Q: What is the target, and where does the binder sit on it?

The target's sequence is: MRILIDTHILLWALHAPEKLSEKQIHALENSANQIFVSSISIAELMIKCSIGKLQIDGNLLDFVQQLGFEYLDYNAQSAMGLKDLPFIHRDPFDRMLITQANYHHCILMSNDEVIQRYDCKVF

The starting 86-residue minibinder is: SINEPLARRRRLRARTLAELARARVEGTSADEVYRALGTTPEEVGLADSEFELVDRMYETMRRRIAAGEGDLEANVRRLYRKYRVN

Here is the predicted structure of the unmutated complex.
């Protein structure tokens, strides 16, 4: 499977694995799966750091690499998908992740129930 | 710091796949692979999709070697890089 993880799943994989379900842990460990981390999630985390709501000691990109995950940059083609994406909820980061997952043919891993209402493959 | 158990388990699984594919090319047993890695099939617990990946790794290596695209060691190193074993 090609799996794009959301920002919460990334944080839990990094530092709070007990919050991941057993099914999520098994999927993240399975070496036949490609696990992608979006540049949108990196931006969200860096914004939280800049306003004092989060502290990450060290280089986040190195941590992603140590987990064996791959980066996906949010490209213009993914962004074009926002035009026709239904406005079901207002989180711009989640909406961008949905368009990225669709463009790259990824399954989106998230615990957010609202994402399940979109035309998107959800883990 | 980071979730080292998750990172270690993912790397061990990836290394196990690459070494199982190598063993199939060399004609050595899966038991020898697990012994050399210091683990057991039960401890690693590979999924069916991972065994299918070993099949594809083996077929790719066999084809590449036959086409003169590196020897066995070069192709195993290619797998280690692709699956971020180290």
């Amino acid at each position: 499977m090609r799996i794009l993880i959301d920002t919460h799943i990334l944080l839990w994989a990094l530092h709070a694995p007990e919050k991941l379900s057993e099914k999520q842990i098994h999927a993240l460990e399975n070496s036949a799966n490609q696990i992608f981390v979006s540049s949108i999630s990196i931006a969200e985390l860096m914004i939280k750091c800049s306003i004092g709501k989060l502290q990450i000691d060290g280089n986040l990109l190195d941590f992603v690499q140590q987990l064996g995950f791959e980066y996906l940059d949010y490209n213009a083609q993914s962004a074009m998908g926002l035009k026709d994406l239904p406005f079901i909820h207002r989180d711009p980061f989640d909406r961008m992740l949905i368009t990225q997952a669709n463009y790259h043919h990824c399954i989106l891993m998230s615990n957010d129930e609202v994402i399940q209402r979109y035309d998107c493959k959800v883990f | 710091s980071i979730n080292e158990p998750l990172a270690r388990r993912r790397r061990l699984r990836a290394r196990t796949l690459a070494e199982l594919a190598r063993a199939r090319v060399e004609g050595t047993s899966a038991d020898e692979v697990y012994r050399a890695l210091g683990t057991t099939p039960e401890e690693v617990g590979l999924a069916d999709s991972e065994f299918e990946l070993v099949d594809r790794m083996y077929e790719t290596m066999r084809r590449r070697i036959a086409a003169g695209e590196g020897d066995l060691e070069a192709n195993v190193r290619r797998l280690y890089r692709k699956y971020r074993v180290n």

A: The target is an Acinetobacter PIN domain nuclease, part of a toxin-antitoxin system. Its site combines a hydrophobic patch, including Ala13, Leu14, Phe63 and Leu67, with acidic Glu29 and a loop running through Asn30, Ser31 and Ala32. Every structure and change in binding described here is computed by a predictive model, not measured.

Q: What do the binder substitutions S49M and R84T do?

A: Predicted affinity falls sharply. Ser49, in the binder's third helix, hydrogen bonds to target Asn30, while Arg84, in its tail, touches target Gly68 and bonds to the backbone of Phe69. The mutant has no reliable placement, and either substitution could be responsible.

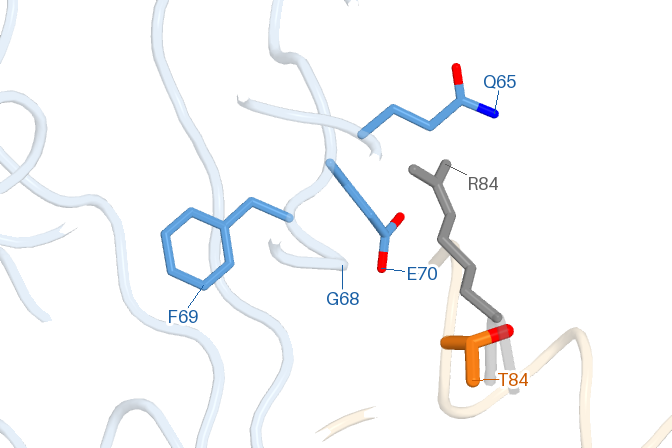
R84T overlaid on the earlier pose, old side chain gray and new orange, with target Gln65, Gly68, Phe69 and Glu70 in blue. Only one of the repeated predictions is pictured each time, with dashes for its possible hydrogen bonds; some don't hold up in repeat predictions, and the text doesn't count them.

Q: What about I2F with E50N?

A: There is a large fall in predicted affinity. Binder Ile2, in the opening loop, rests against target Phe63 and Gln66, and Glu50, in the third helix, contacts target Asn30 and bonds to Ser31's backbone. The mutant's position is too uncertain to show what replaces these contacts.

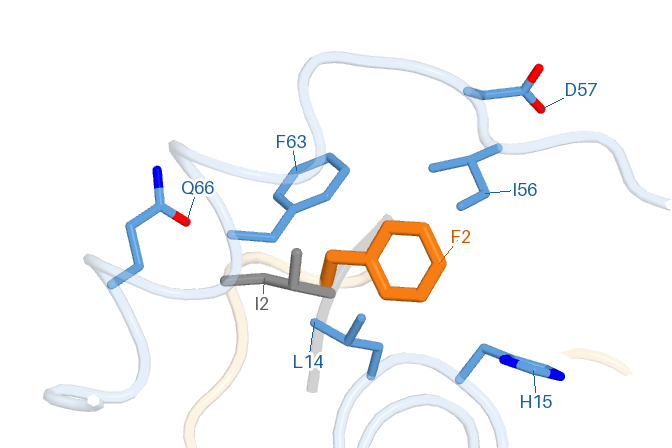
I2F near target Leu14, Phe63 and Gln66.

Q: And I2A alone?

A: Predicted affinity holds steady. Alanine only grazes target Gln66, and binder Asn3 loses some contact with target Ala13 and Leu14, so isoleucine's bulk seems dispensable. The starting design remains the running best.

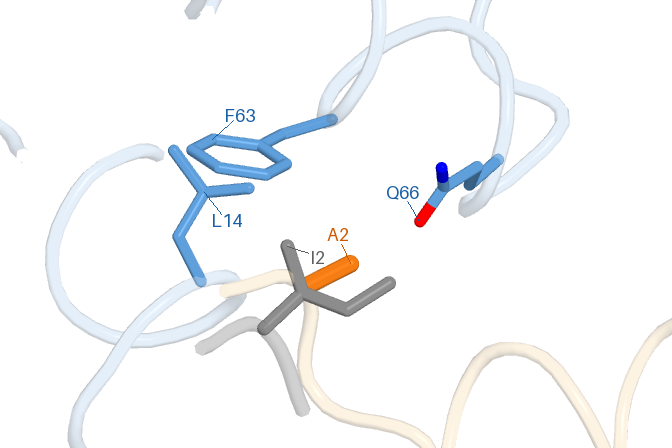
I2A with target Leu14, Phe63 and Gln66.

Q: How does A47Y fare?

A: Predicted affinity rises, making this mutant the running best. Ala47, in a binder loop, hardly reaches target Asn30. Tyrosine lies against target His26 and Asn30 and hydrogen bonds to Glu29. A broad ring with a polar tip probably suits this polar surface by covering it while still offering a hydrogen bond.

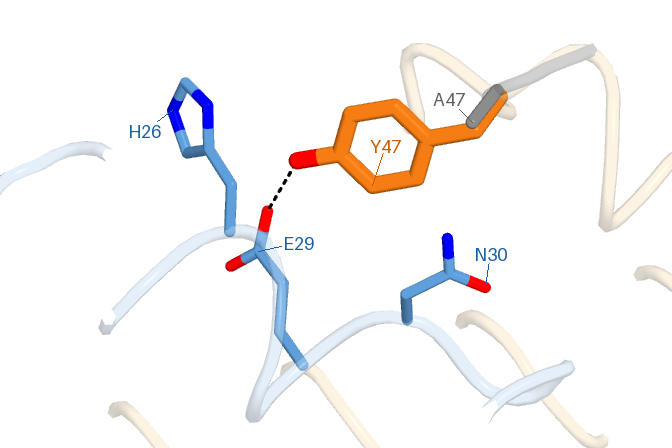
A47Y beside target His26, Glu29 and Asn30.

Q: With Tyr47 carried forward, what do A7E and A14G do?

A: They lower predicted affinity greatly, leaving no dependable pose. In the binder's first helix, Ala7 touches target Leu67 and Ala14's backbone bonds to target Ser31. Glutamate may put a charge against a greasy surface, and glycine may loosen the helix, but their effects cannot be separated.

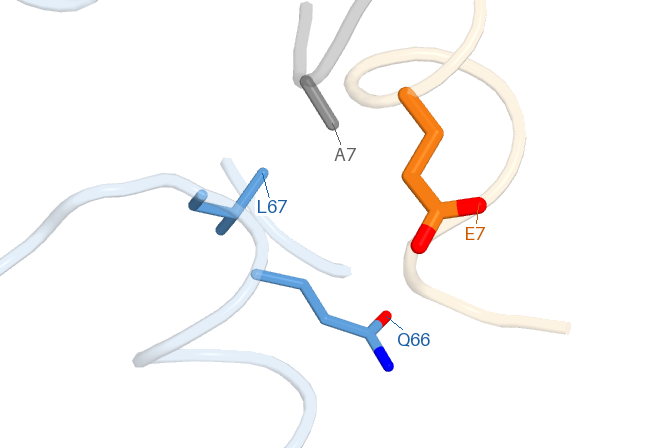
A7E near target Gln66 and Leu67.

Q: What happens with N3S and R10E?

A: Predicted affinity drops steeply. Asn3, in the binder's opening loop, bonds to the backbone of target Ala13 and Leu14. Arg10, in its first helix, bonds to target backbone at Leu28, Leu67 and Gly68. Glutamate cannot donate those bonds and may repel target Glu29, though with two substitutions and no trustworthy pose that remains an inference.

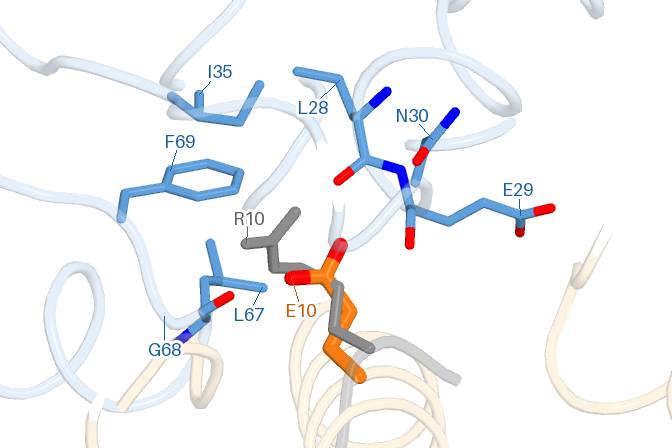
R10E overlaid on the earlier pose, among target Leu28, Glu29, Leu67 and Gly68.

Q: And S49A with Y83Q?

A: This pair brings a large fall in predicted affinity, with the placement unresolved. Alanine lacks the hydroxyl that binder Ser49 offers target Asn30. Binder Tyr83 only brushes target Ser31, but replacing it in the fourth helix could matter too.

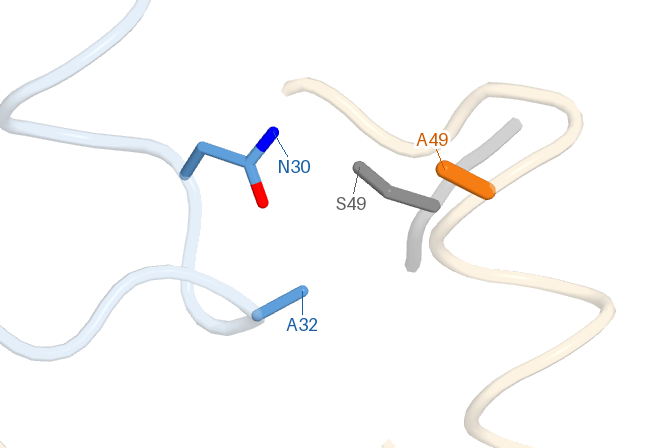
S49A overlaid on the earlier pose, by target Asn30 and Ala32.

Q: What comes of I2L and R84W?

A: Predicted affinity is about unchanged, so neither is kept. Leucine meets target Phe63 and Gln66 as isoleucine does. Tryptophan gives up arginine's bond to target Phe69's backbone and leans on Gln65 and Gly68, suggesting that bond is not essential.

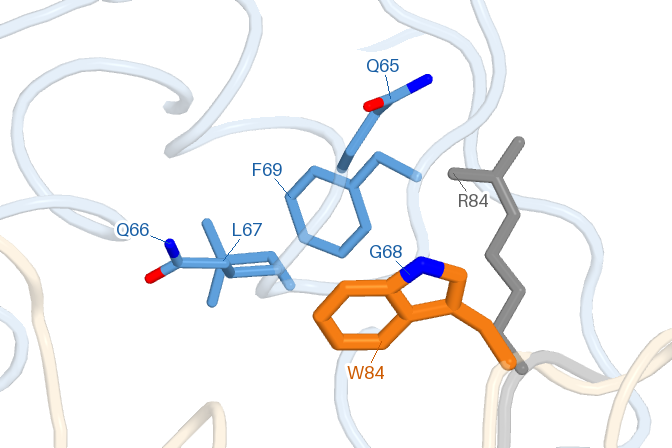
R84W alongside target Gln65, Gly68 and Phe69.

Q: How about L6I with E50D?

A: Predicted affinity falls a long way, and no clear pose emerges. Leu6, in the binder's first helix, nestles against target Ala13, Glu29 and Leu67, while binder Glu50 holds target Asn30 and Ser31. Both substitutions preserve chemistry, so shape may be the issue: isoleucine branches nearer the backbone, and aspartate has less reach.

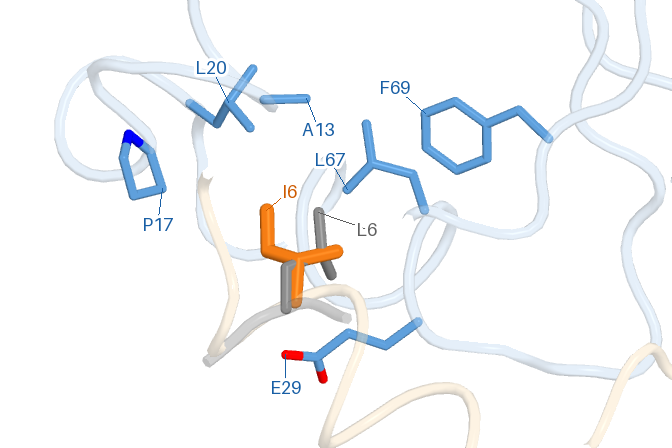
L6I among target Ala13, Glu29 and Leu67.

Q: What do D31E and R84G do?

A: They leave predicted affinity level and are not carried forward. Binder position 31, in the second helix, has no stable target contact with either side chain. Glycine abandons Arg84's contacts with target Gly68 and Phe69, and contacts elsewhere with target Gln66 and Ser31 also go, apparently at little cost.

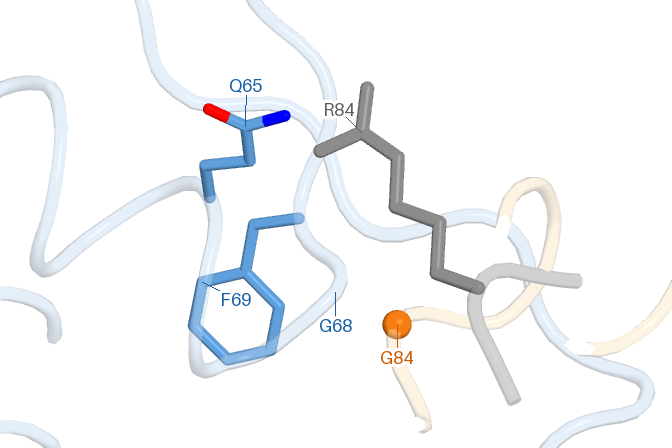
R84G with target Gln65, Gly68 and Phe69.

Q: And I2L by itself?

A: Predicted affinity hardly moves, so the running best stands. Leucine keeps the contacts with target Phe63 and Gln66. Elsewhere, bonds to target Ser31, Gly68 and Phe69 disappear, while binder Arg84 gains contact with target Gln65.

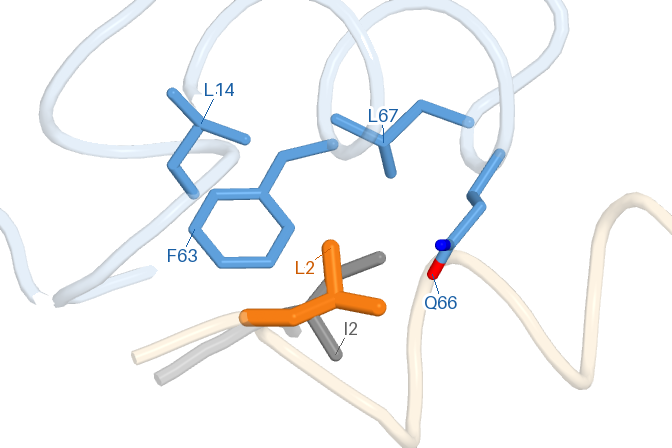
I2L near target Leu14, Phe63, Gln66 and Leu67.

Q: What about I2L with E4N?

A: Predicted affinity rises sharply, and both substitutions enter the running best. Glu4, in the binder's opening loop, has no lasting target contact, whereas Asn4 hydrogen bonds to the backbone of target Ala13 and Leu14, taking over from binder Asn3. Binder Leu2 adds contact with target Leu67 and a backbone bond to Gln66, and binder Leu6 and Leu53 now reach target Leu28 and Ser31, respectively. Since I2L alone is neutral, E4N makes the difference, perhaps with leucine's help. Its amide can donate bonds to backbone carbonyls, which glutamate cannot.

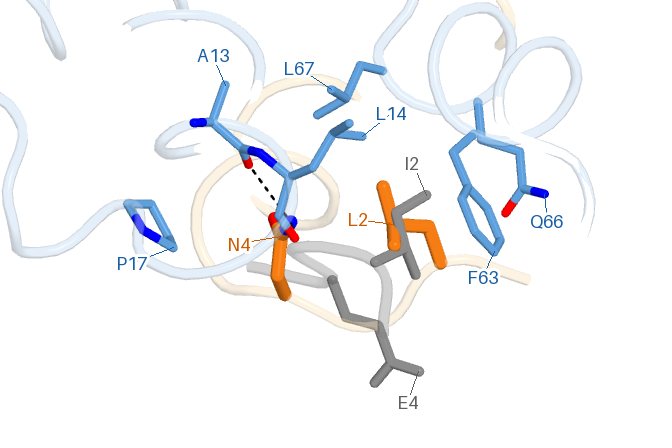
I2L and E4N with target Ala13, Leu14, Phe63, Gln66 and Leu67.

Q: On that design, what does R84G do?

A: Predicted affinity stays much the same, and arginine is retained. Binder Arg84 lies against target Gln65 and Gly68, whereas glycine merely skims Gln66. These tail contacts appear to contribute little.

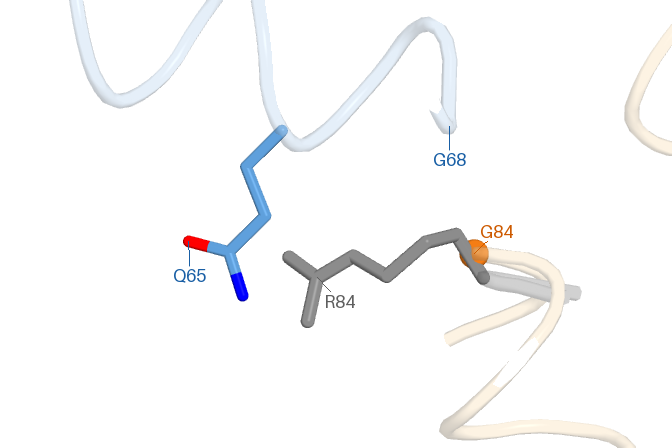
R84G beside target Gln65 and Gly68.

Q: How do R10Y and V54L fare?

A: The pair raises predicted affinity and joins the running best. Tyrosine gives up Arg10's bonds to the target backbone but still rests on target Leu67 and Gly68. Binder position 54, in the third helix, makes no consistent target contact before or after. Binder Tyr83 gains contact with target Ser31, while Arg13 loses its bond to target Glu29's backbone and Arg84 leaves target Gly68. The ring may suit the hydrophobic patch, or leucine may improve the binder's own packing; the contacts do not settle it.

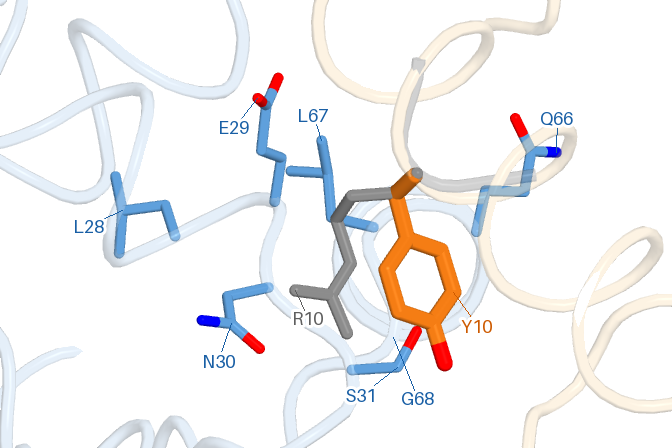
R10Y among target Leu28, Glu29, Leu67 and Gly68.

Q: What happens with R9Y?

A: Predicted affinity falls heavily. Arg9, in the binder's first helix, forms a salt bridge with target Glu29, and the mutant cannot be placed with confidence. A neutral ring cannot replace that charge pairing, which probably explains the loss, though its bulk may also interfere.

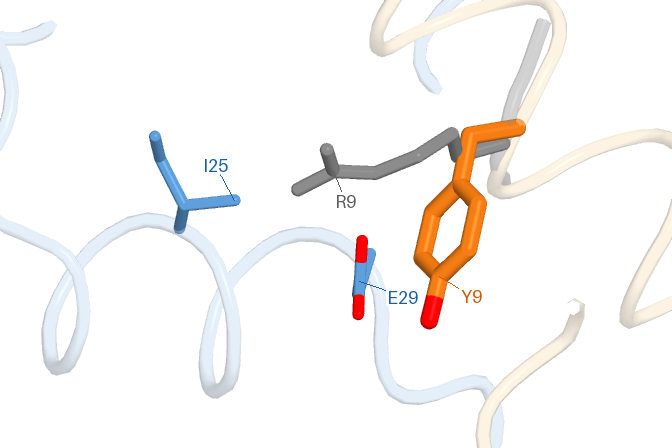
R9Y overlaid on the earlier pose, by target Ile25 and Glu29.

Q: And S1L with S49Y?

A: A steep fall in predicted affinity results. At the binder's tip, Ser1 only grazes target Phe63 and Gln66, and leucine settles against Phe63. Tyrosine loses Ser49's bond to target Asn30 and scarcely reaches Ala32. Binder Tyr83 also leaves target Ser31, although Arg13 regains its bond to target Glu29's backbone. A poorer fit along the target's loop is the likelier cause, but neither substitution is isolated.

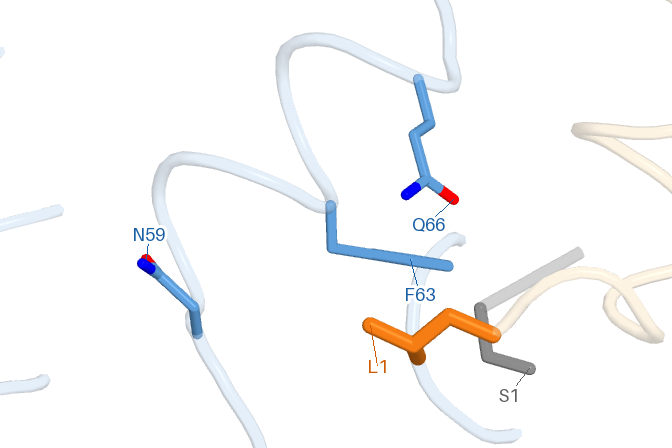
S1L near target Asn59, Phe63 and Gln66.

Q: What does N4L do?

A: It sends predicted affinity down sharply. Leucine touches target Leu14, Phe63 and Gln66 but loses asparagine's bonds to the backbone of Ala13 and Leu14. Binder Ala7 gains contact with target Gln66, while Leu6 parts from target Glu29. The added packing seems a poor exchange for those hydrogen bonds.

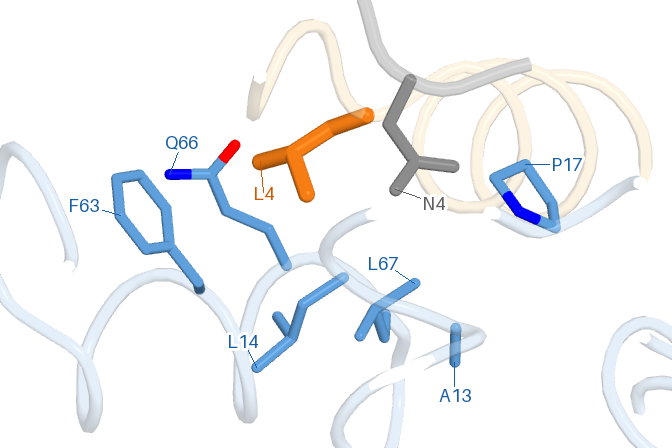
N4L among target Ala13, Leu14, Phe63 and Gln66.

Q: Which design is best overall?

A: The one carrying I2L, E4N, R10Y, A47Y and V54L. Its predicted affinity is far above the starting design's, and its interface is modelled with confidence.

Its sequence is: SLNNPLARRYRLRARTLAELARARVEGTSADEVYRALGTTPEEVGLYDSEFELLDRMYETMRRRIAAGEGDLEANVRRLYRKYRVN

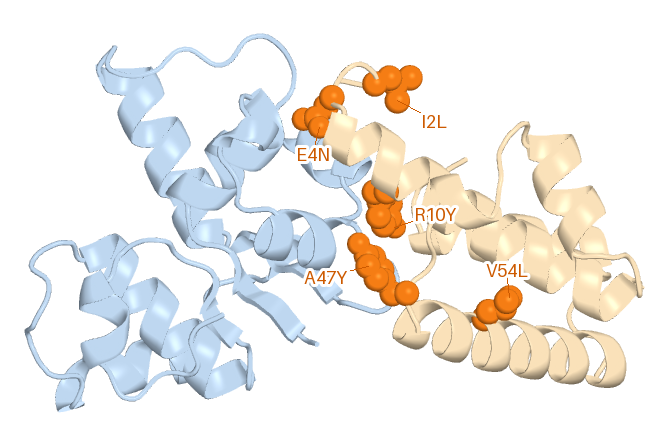
The final complex, target pale blue and binder pale orange, with side chains that differ from the start as orange spheres.

Q: What does this target want from a binder?

A: The predictions most clearly favor three binder features: asparagine at position 4, bonding to the backbone of target Ala13 and Leu14; positively charged Arg9, pairing with target Glu29; and Tyr47, whose ring and hydroxyl engage target His26, Glu29 and Asn30. In the favored design, binder Leu6, Ala7 and Tyr10 also supply nonpolar surface around target Leu67, and binder Arg13 adds a salt bridge to target Glu29.

Along the target's Asn30 loop, the predictions favor keeping the binder's small polar Ser49 and longer acidic Glu50, although every substitution there comes paired with another. Binder positions 2 and 84 tolerate several side chains. The changes to avoid are removing the charge at position 9, trading position 4's hydrogen bonds for hydrophobic bulk and, less certainly, placing acidic side chains at positions 7 or 10.